Scientist: The target is a tail protein from metagenomes, possibly one domain of it: MADELRIGVTMSFEKGGAKARRAEHIEVDVTGDAFNHDVQSVGTTEEQLAQGADLGTPGYCFLKNMDSTNYVEVGSTTGVYDIKLLAGEVALYRHNSATIYAKANTAACLVEYFLIEA

The starting antibody Fv, with each chain numbered sequentially, is: VH: EVQLVQSGAEVKKPGESLKISCKGSGYDFEKFSIGWVRQMPGKGLEWMGDIFPAYSYITYSEKFKVQVTISADKSISTAYLQWSSLKASDTAMYYCARRNYYKEYGHGLALDYWGQGTLVTVSS VL: DIVMTQTPLSLSVTPGQPASISCRSSQSLVYGRGSTNLHWYLQKPGQSPQLLIYKVSNRFSGVPDRFSGSGSGTDFTLKISRVEAEDVGVYYCSQHMFMLSTFGQGTKVEIK

Computed backbone of the complex, before any changes:
Amino acid sequence: MADELRIGVTMSFEKGGAKARRAEHIEVDVTGDAFNHDVQSVGTTEEQLAQGADLGTPGYCFLKNMDSTNYVEVGSTTGVYDIKLLAGEVALYRHNSATIYAKANTAACLVEYFLIEA
Amino acid sequence: EVQLVQSGAEVKKPGESLKISCKGSGYDFEKFSIGWVRQMPGKGLEWMGDIFPAYSYITYSEKFKVQVTISADKSISTAYLQWSSLKASDTAMYYCARRNYYKEYGHGLALDYWGQGTLVTVSS
Amino acid sequence: DIVMTQTPLSLSVTPGQPASISCRSSQSLVYGRGSTNLHWYLQKPGQSPQLLIYKVSNRFSGVPDRFSGSGSGTDFTLKISRVEAEDVGVYYCSQHMFMLSTFGQGTKVEIK
């Protein structure tokens, strides 16, 4: 099978008369056959986002910080966080390692995540 | 003290609509999900779905996702379960219960506090 | 869906004697590195269900220590070391993985 994963994104910005918009739809071939979709409490001590036993290496992932106040940092290597999700923010990207590490700043945040096996 | 108080028993006819409620108190309503559980007469428990009221985010059991609507009004700390057209097979006891996703303060994603139940009877 | 299977479905126990209830899942409940969201509930006659044991072996507040839970993977057990009259009712195991829950069929415990 091909094009098992379909992704649509739109980003629109308008401020002070300046306007920009980008919309993309892509179709992605997925070699793996597992996925996980869950909500995890991410504490202020670094932790791994949990994966089910059948999910090998994460590929594309969707992350949402459900917290109303605190932020979550996300990365592929312990202590190194390339992604920051403020309250209510999302990320959609292909993860570049076997594990996803996350850490909240001052109090636990609920993080929704959807992992597609690579 | 954590409490979940459900609306009263209902006697309805097939084809009628119904919305039952579950009001939470004694805790921060927006930090917990509310699950709905059905118990048909003489039968076991069936999970129907959870709602996270802060975001109106809902996970349904596949069996129930086209049969009922789950919703919440966080301004009054209330979750709802609703049918657009009742059937006799909807006769059951319906419970709401609270689930804590925060592992530092919760009970492992268990339904830790339950409402008293709402009996729905659908008969011609 | 993860199917939860309880045995026995009915159990009649002499007061003061132990009781044991088995719960089996259709797939492993291991999640992350050893986290297992397997819970036990008791529904006493005429009452709402109540949480008894969470995460396999942790007693909920107010639950007597004659109740204990154990197990791993796909096989779980609830034990009551000495059954008392107040322990009658229907016991349910339940799992919650991937934002989805299922219950076992229930085990009715009665006093002889």
């Amino acid at each position: 099978m091909a094009d098992e994963l379909r992704i649509g994104v739109t980003m629109s910005f308008e401020k002070g008369g300046a306007k920009a918009r980008r919309a993309e739809h892509i179709e992605v071939d997925v070699t793996g056959d597992a996925f996980n979709h869950d909500v995890q409490s991410v504490g202020t001590t670094e932790e791994q986002l949990a994966q089910g036993a059948d999910l090998g290496t994460p590929g594309y992932c969707f992350l949402k910080n459900m917290d109303s106040t605190n932020y979550v940092e996300v990365g592929s290597t312990t202590g190194v966080y390339d992604i920051k999700l403020l309250a209510g923010e999302v990320a959609l990207y292909r993860h570049n390692s076997a594990t996803i590490y996350a850490k909240a700043n001052t109090a636990a945040c609920l993080v929704e995540y959807f992992l597609i096996e690579a | 003290e954590v409490q979940l108080v459900q609306s009263g028993a209902e006697v309805k006819k097939p084809g009628e609509s119904l919305k039952i409620s579950c009001k939470g108190s004694g805790y921060d309503f927006e930090k917990f999900s509310i699950g709905w559980v059905r118990q048909m007469p003489g039968k076991g428990l069936e999970w129907m779905g959870d709602i996270f009221p802060a975001y109106s985010y809902i996970t349904y059991s596949e069996k129930f996702k086209v049969q009922v609507t789950i919703s919440a009004d966080k301004s009054i700390s209330t979750a709802y379960l609703q049918w657009s057209s009742l059937k006799a097979s909807d006769t059951a006891m319906y419970y709401c219960a609270r689930r804590n996703y925060y592992k530092e303060y919760g009970h492992g994603l268990a339904l830790d506090y339950w409402g008293q139940g709402t009996l729905v009877t659908v008969s011609s | 869906d993860i199917v939860m299977t309880q045995t026995p479905l009915s159990l009649s126990v002499t007061p003061g004697q132990p009781a044991s209830i088995s719960c089996r899942s259709s797939q492993s409940l291991v999640y992350g590195r050893g986290s297992t969201n397997l819970h036990w509930y008791l529904q006493k006659p005429g009452q709402s269900p109540q949480l008894l044991i969470y995460k396999v072996s942790n007693r909920f507040s107010g639950v007597p220590d004659r109740f204990s839970g154990s197990g791993s993977g796909t096989d779980f057990t609830l034990k009551i070391s000495r059954v008392e009259a107040e322990d009658v009712g229907v016991y349910y195991c339940s799992q919650h993985m991937f934002m989805l829950s299922t219950f076992g069929q229930g085990t009715k415990v009665e006093i002889k």

Colleague: All structures and binding effects here are predicted, not measured.

Scientist: The first trial changes VH glutamate 104 to glutamine and VL phenylalanine 98 to asparagine. Glu104 hydrogen-bonds to target Ser41, and Phe98 rests against target Asn36 and Gly52. Is this an improvement?

Colleague: No, it's predicted to be on par, so the starting design remains the parent. VH Gln104 has no steady contact. VL Asn98 hydrogen-bonds to target Asn36 and the His37 backbone, and VL Val30 gains a backbone bond to target Ala53. Gains and losses may cancel.

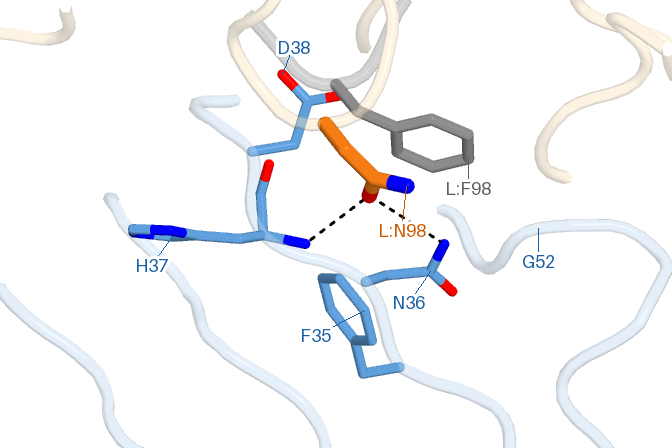
VL phenylalanine 98 (gray) to asparagine (orange), beside target Asn36, His37 and Gly52 (blue). Only one of the repeated predictions is pictured each time, with dashes for its possible hydrogen bonds; some don't hold up in repeat predictions, and the text doesn't count them.

Scientist: VH Tyr101 lies against target Val39 and Leu110. Does changing tyrosine 101 to histidine tighten the hold?

Colleague: Seemingly not; the predicted grip loosens sharply. No reliable pose emerges, but histidine may be too small and polar for this hydrophobic patch.

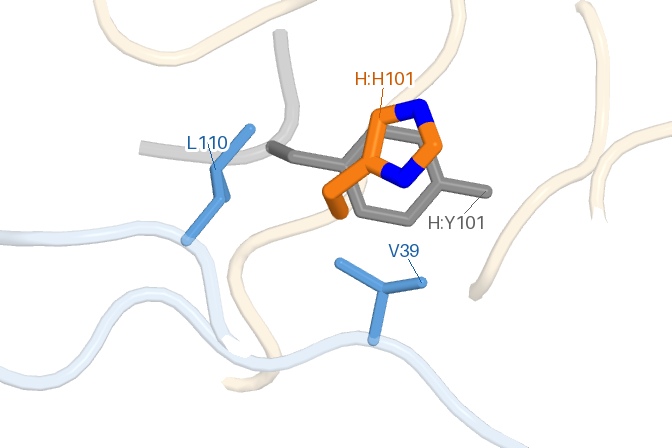
VH tyrosine 101 to histidine, beside target Val39 and Leu110.

Scientist: What happens with VH tyrosine 102 to histidine, VH glutamate 104 to leucine and VL tyrosine 31 to histidine? On the target, Tyr102 covers Ala108 and Leu110, Glu104 bonds to Ser41, and Tyr31 hydrogen-bonds to Asp38 while touching Ala50 and Gly52.

Colleague: Predicted binding decreases greatly. The pose is uncertain, though shrinking both rings plausibly costs packing.

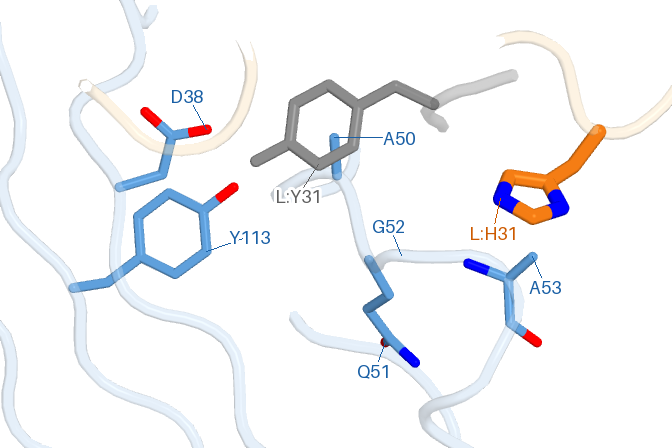
VL tyrosine 31 to histidine, overlaid on the parent's pose near target Asp38 and Ala50.

Scientist: How does VH tyrosine 101 to valine with VL methionine 99 to glutamine stack up? The tyrosine meets target Val39 and Leu110; the methionine spans target His37, Asp38 and Val39.

Colleague: Far behind the parent in predicted binding, with no dependable pose. Both replacements may remove nonpolar cover from target Val39.

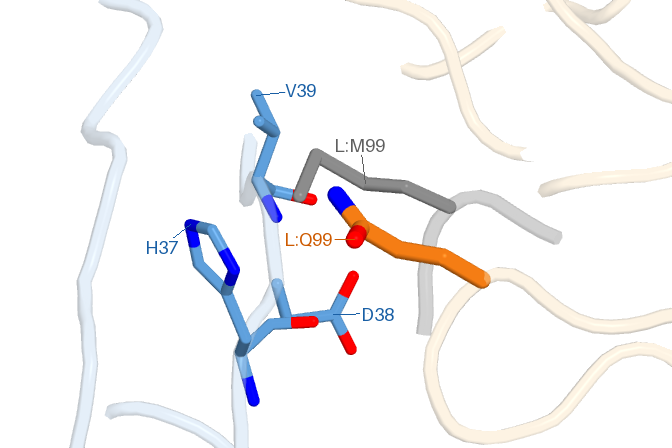
VL methionine 99 to glutamine, beside target His37, Asp38 and Val39.

Scientist: Is changing VH tyrosine 55 to asparagine, tyrosine 102 to glycine and glutamate 104 to threonine an improvement? Tyr55 touches target Met66 and hydrogen-bonds to its backbone; the others contact target Ala108, Leu110 and Ser41.

Colleague: No, it's a large predicted step backward. The pose is unresolved, and losing two aromatic rings could be responsible.

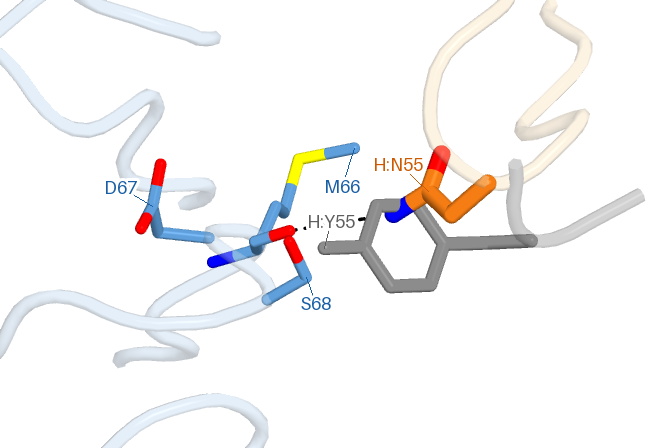
VH tyrosine 55 to asparagine, beside target Met66 and Asp67.

Scientist: Take VH tyrosine 102 to serine and VL tyrosine 31 to alanine, at their respective contacts with target Leu110 and Asp38. Is the hold tighter?

Colleague: Seemingly not; the modelled grip is far looser, with no settled pose. Such short side chains probably cannot fill the tyrosines' space.

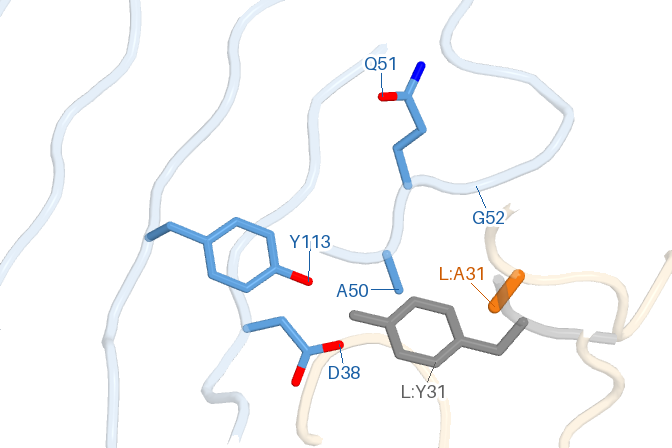
VL tyrosine 31 to alanine, beside target Asp38 and Ala50.

Scientist: What happens with VH tyrosine 55 to asparagine and glutamate 104 to isoleucine, where the parent bonds to target Met66 and Ser41?

Colleague: Computed binding decreases steeply. Without a trustworthy pose, the contacts cannot show which replacement matters.

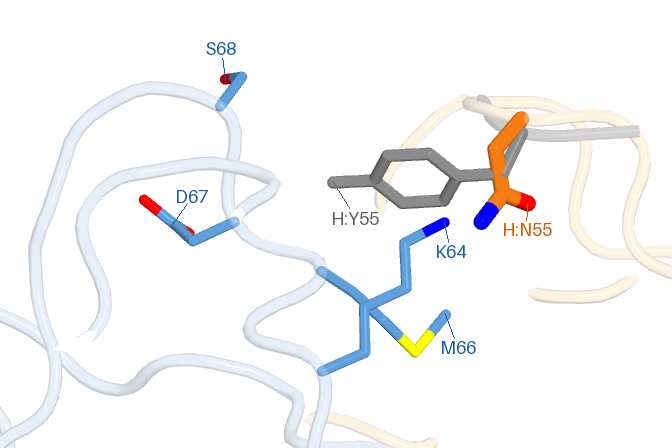
VH tyrosine 55 to asparagine, overlaid on the parent's pose near target Met66.

Scientist: How do VH phenylalanine 52 to arginine, VH tyrosine 57 to lysine and VL phenylalanine 98 to tryptophan stack up together? On the target, Phe52 touches Met66 and Leu110, Tyr57 hydrogen-bonds to His37 and Glu112, and Phe98 meets Asn36 and Gly52.

Colleague: Far behind the parent, by prediction. Placement is uncertain, but burying positive charge near hydrophobic residues may be costly.

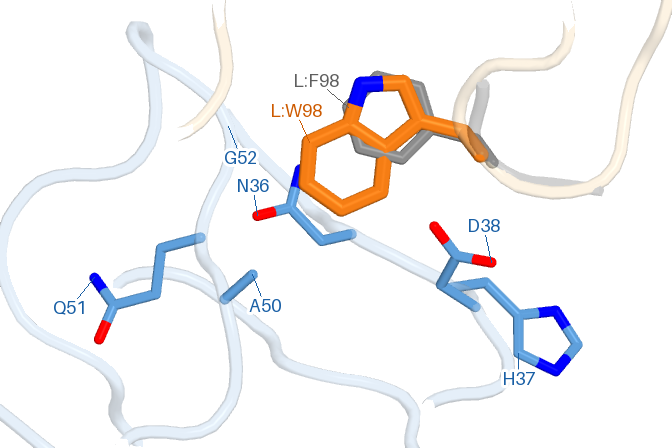
VL phenylalanine 98 to tryptophan, overlaid on the parent's pose near target Asn36 and Gly52.

Scientist: Is VH tyrosine 55 to glycine alone, at the contact with target Met66, an improvement?

Colleague: No, predicted binding is on par, and the parent stays. VH Gly55 only grazes target Lys64, while VH Phe52 gains contact with target Val39. This tyrosine seems dispensable, so its loss alone probably doesn't explain the earlier drops.

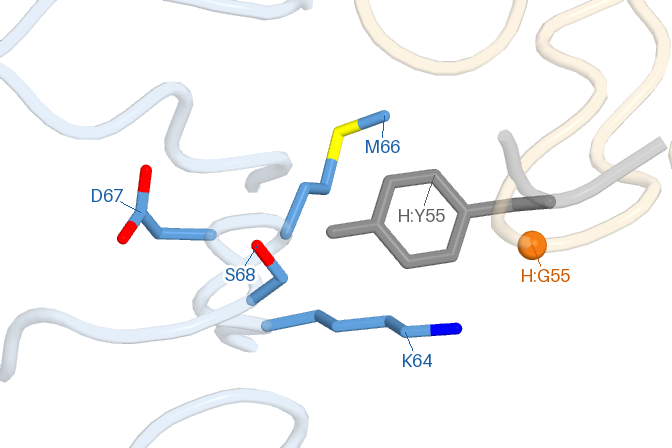
VH tyrosine 55 to glycine, beside target Lys64 and Met66.

Scientist: Do VH tyrosine 101 to glycine, VH tyrosine 102 to leucine and VL phenylalanine 98 to leucine tighten the hold? The tyrosines cover target Val39, Ala108 and Leu110, and the phenylalanine target Asn36 and Gly52.

Colleague: Seemingly not; the predicted grip loosens greatly, leaving no clear pose. Leucine stays hydrophobic, but the broad rings may matter.

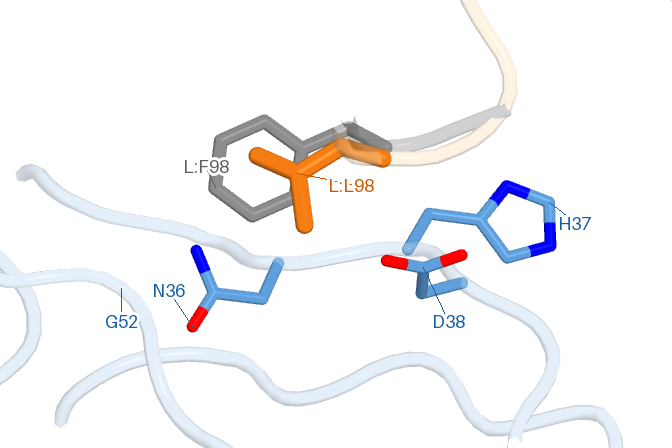
VL phenylalanine 98 to leucine, overlaid on the parent's pose near target Asn36 and Gly52.

Scientist: What happens with VH tyrosine 55 to asparagine, VL tyrosine 31 to leucine and VL methionine 99 to leucine? Their target contacts include Met66, Asp38 and Val39, respectively.

Colleague: Binding is expected to decrease. The pose is doubtful, though leucine's inability to hydrogen-bond to target Asp38 as VL Tyr31 does may contribute.

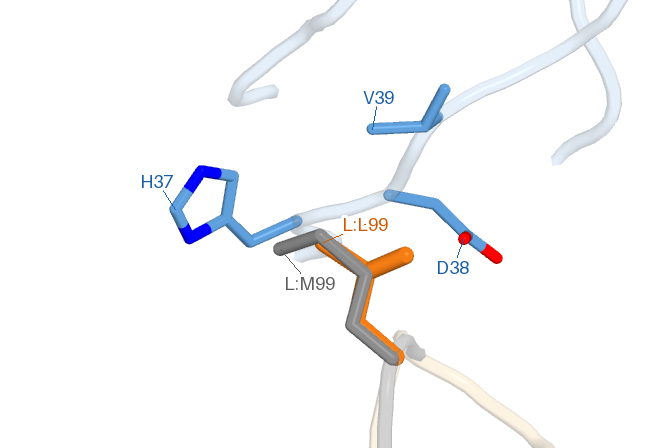
VL methionine 99 to leucine, overlaid on the parent's pose near target His37 and Val39.

Scientist: How does VH tyrosine 102 to threonine with VL methionine 99 to leucine compare? The tyrosine covers target Ala108 and Leu110, the methionine target His37 through Val39.

Colleague: Behind the parent in predicted binding, without a reliable pose. Every variant lacking VH Tyr102 has fallen, hinting that its ring matters, though none isolates it.

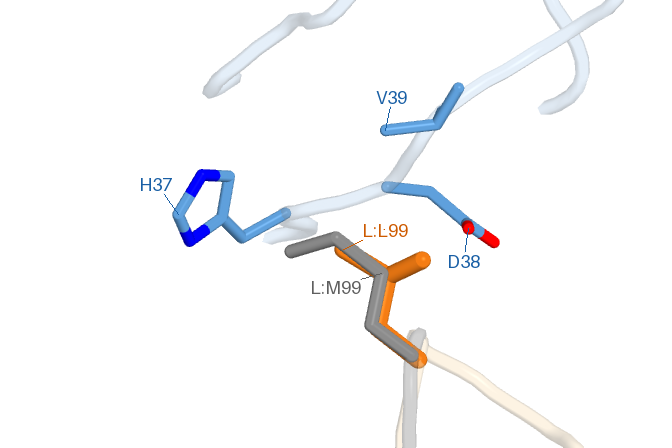
VL methionine 99 to leucine, overlaid on the parent's pose along target His37 through Val39.

Scientist: Consider VH tyrosine 101 to tryptophan, VL tyrosine 31 to threonine and VL glycine 32 to aspartate. The tyrosines' target partners include Leu110 and Asp38, and the glycine bonds to target Gln51, backbone to backbone. An improvement?

Colleague: No, a big predicted step backward, with no convincing pose. Crowding, lost packing or added charge could each contribute.

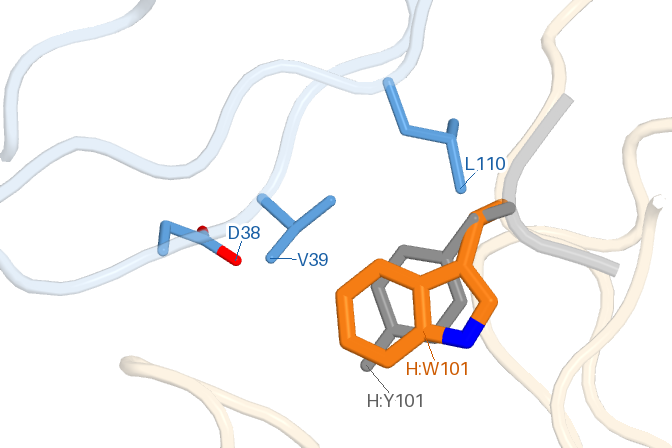
VH tyrosine 101 to tryptophan, beside target Val39 and Leu110.

Scientist: Does VL glycine 32 to serine, at that backbone bond with target Gln51, tighten the hold?

Colleague: Seemingly yes; predicted binding improves, and this becomes the parent. Serine keeps the bond, adds another to the Gln51 backbone and nestles against that residue, which likely explains the gain. Elsewhere, VL Arg33 reaches target Gln48, and VH Phe52 loses its packing against target Met66.

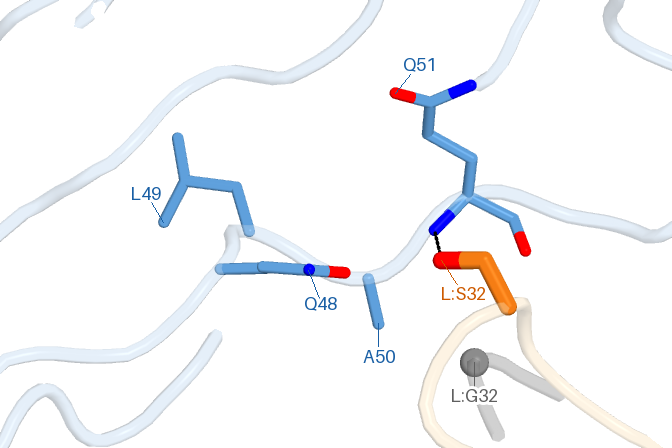
VL glycine 32 to serine, beside target Gln48 and Gln51.

Scientist: What happens on adding VH phenylalanine 52 to isoleucine, VL valine 30 to leucine and VL methionine 99 to leucine? On the target, Phe52 now rests on Leu110, Val30 grazes Ala53, and Met99 spans His37 through Val39.

Colleague: Predicted binding increases, and all three carry forward. VH Ile52 only brushes target Met66 and Leu110, VL Leu30 forms a backbone bond with target Ala53, and VL Leu99 keeps methionine's contacts. VH Tyr55 gains target Asp67 and Leu110, and VH Tyr57 gains target Val39, while VL Phe98 loses packing with target Asp38. Repacking and the new bond may both help, but no single replacement earns the credit.

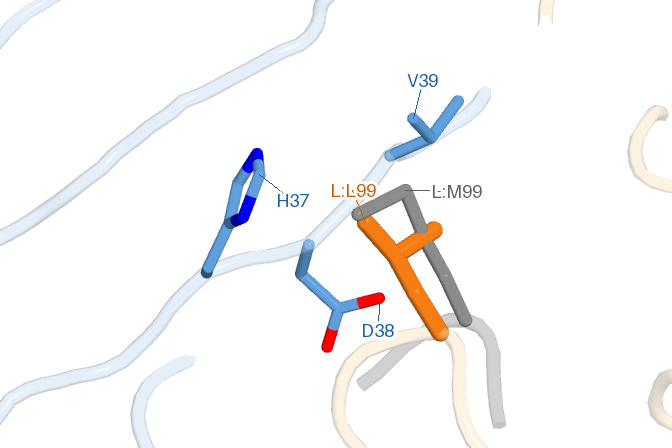
VL methionine 99 to leucine, beside target His37, Asp38 and Val39.

Scientist: How does VH tyrosine 57 to phenylalanine with VL arginine 33 to asparagine stack up? Tyr57 touches target Val39, Met66 and Glu112, hydrogen-bonding to the last; Arg33 touches target Gln48 and Ala50.

Colleague: Ahead in predicted binding, making it the new parent. VH Phe57 keeps the packing without the bond, VL Asn33 just skims target Ala50, and VL Ser32 loses a bond to target Gln48. These losses don't explain the gain.

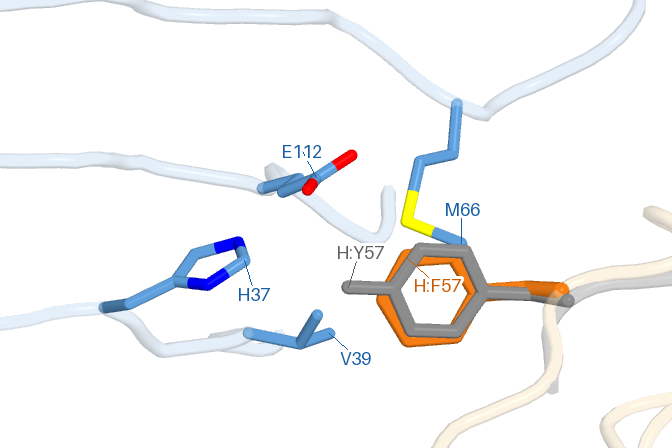
VH tyrosine 57 to phenylalanine, beside target Val39, Met66 and Glu112.

Scientist: Is VH lysine 103 to leucine with VL serine 32 to glycine an improvement? Lys103 touches target Ser41, bonds to its backbone and forms a salt bridge with target Glu47. Ser32 holds target Gln51.

Colleague: No, it's a large predicted step backward, so neither is kept. VH Leu103 scarcely reaches target Ser41, and VL Gly32 retains only its backbone bond. VL Tyr31 loses packing with target Asp38, although VH Ile52 and VL Asn33 settle against target Leu110 and Ala50. The missing salt bridge and hydrogen bonds probably outweigh those gains.

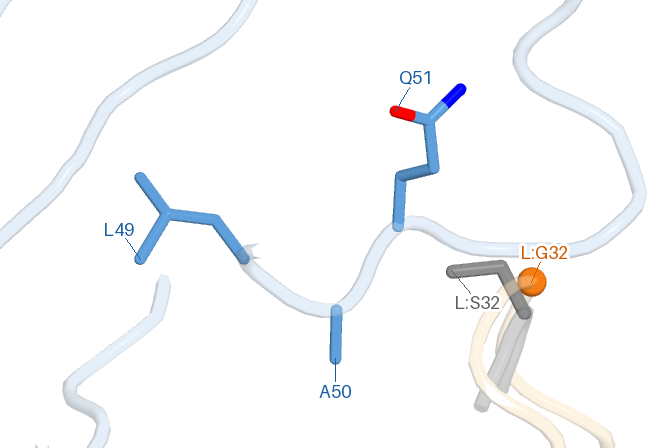
VL serine 32 to glycine, beside target Ala50 and Gln51.

Scientist: Which design ranks highest overall?

Colleague: The one carrying VH Ile52 and Phe57 with VL Leu30, Ser32, Asn33 and Leu99. Its modelled interface is confident, and it is predicted to bind far better than the start: VH: EVQLVQSGAEVKKPGESLKISCKGSGYDFEKFSIGWVRQMPGKGLEWMGDIIPAYSFITYSEKFKVQVTISADKSISTAYLQWSSLKASDTAMYYCARRNYYKEYGHGLALDYWGQGTLVTVSS VL: DIVMTQTPLSLSVTPGQPASISCRSSQSLLYSNGSTNLHWYLQKPGQSPQLLIYKVSNRFSGVPDRFSGSGSGTDFTLKISRVEAEDVGVYYCSQHMFLLSTFGQGTKVEIK

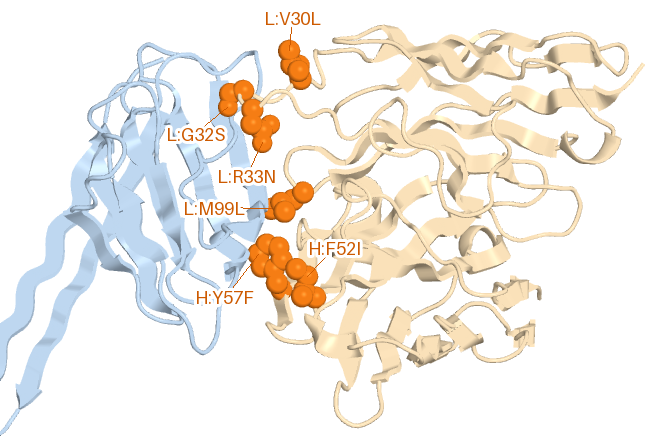
The final complex, with the target pale blue, the binder pale orange and the replaced side chains as orange spheres.

Scientist: What does this target want from a binder?

Colleague: The predictions favor tyrosines at VH 101 and 102 over target Val39, Ala108 and Leu110, and a small hydrogen-bonding serine at VL 32 against target Gln51. Single replacements support VH Tyr101 and VL Ser32; the other preferences rest on combined trials. These favor VL Tyr31 at target Asp38, positively charged VH Lys103 near target Glu47, an aromatic ring at VH 57, and a hydrophobic VL 99 along target His37 through Val39. VH 55 tolerates glycine, and VH 52 needn't be aromatic. The predictions argue against shrinking the central tyrosines, removing the salt bridge, or placing charge against the hydrophobic patch.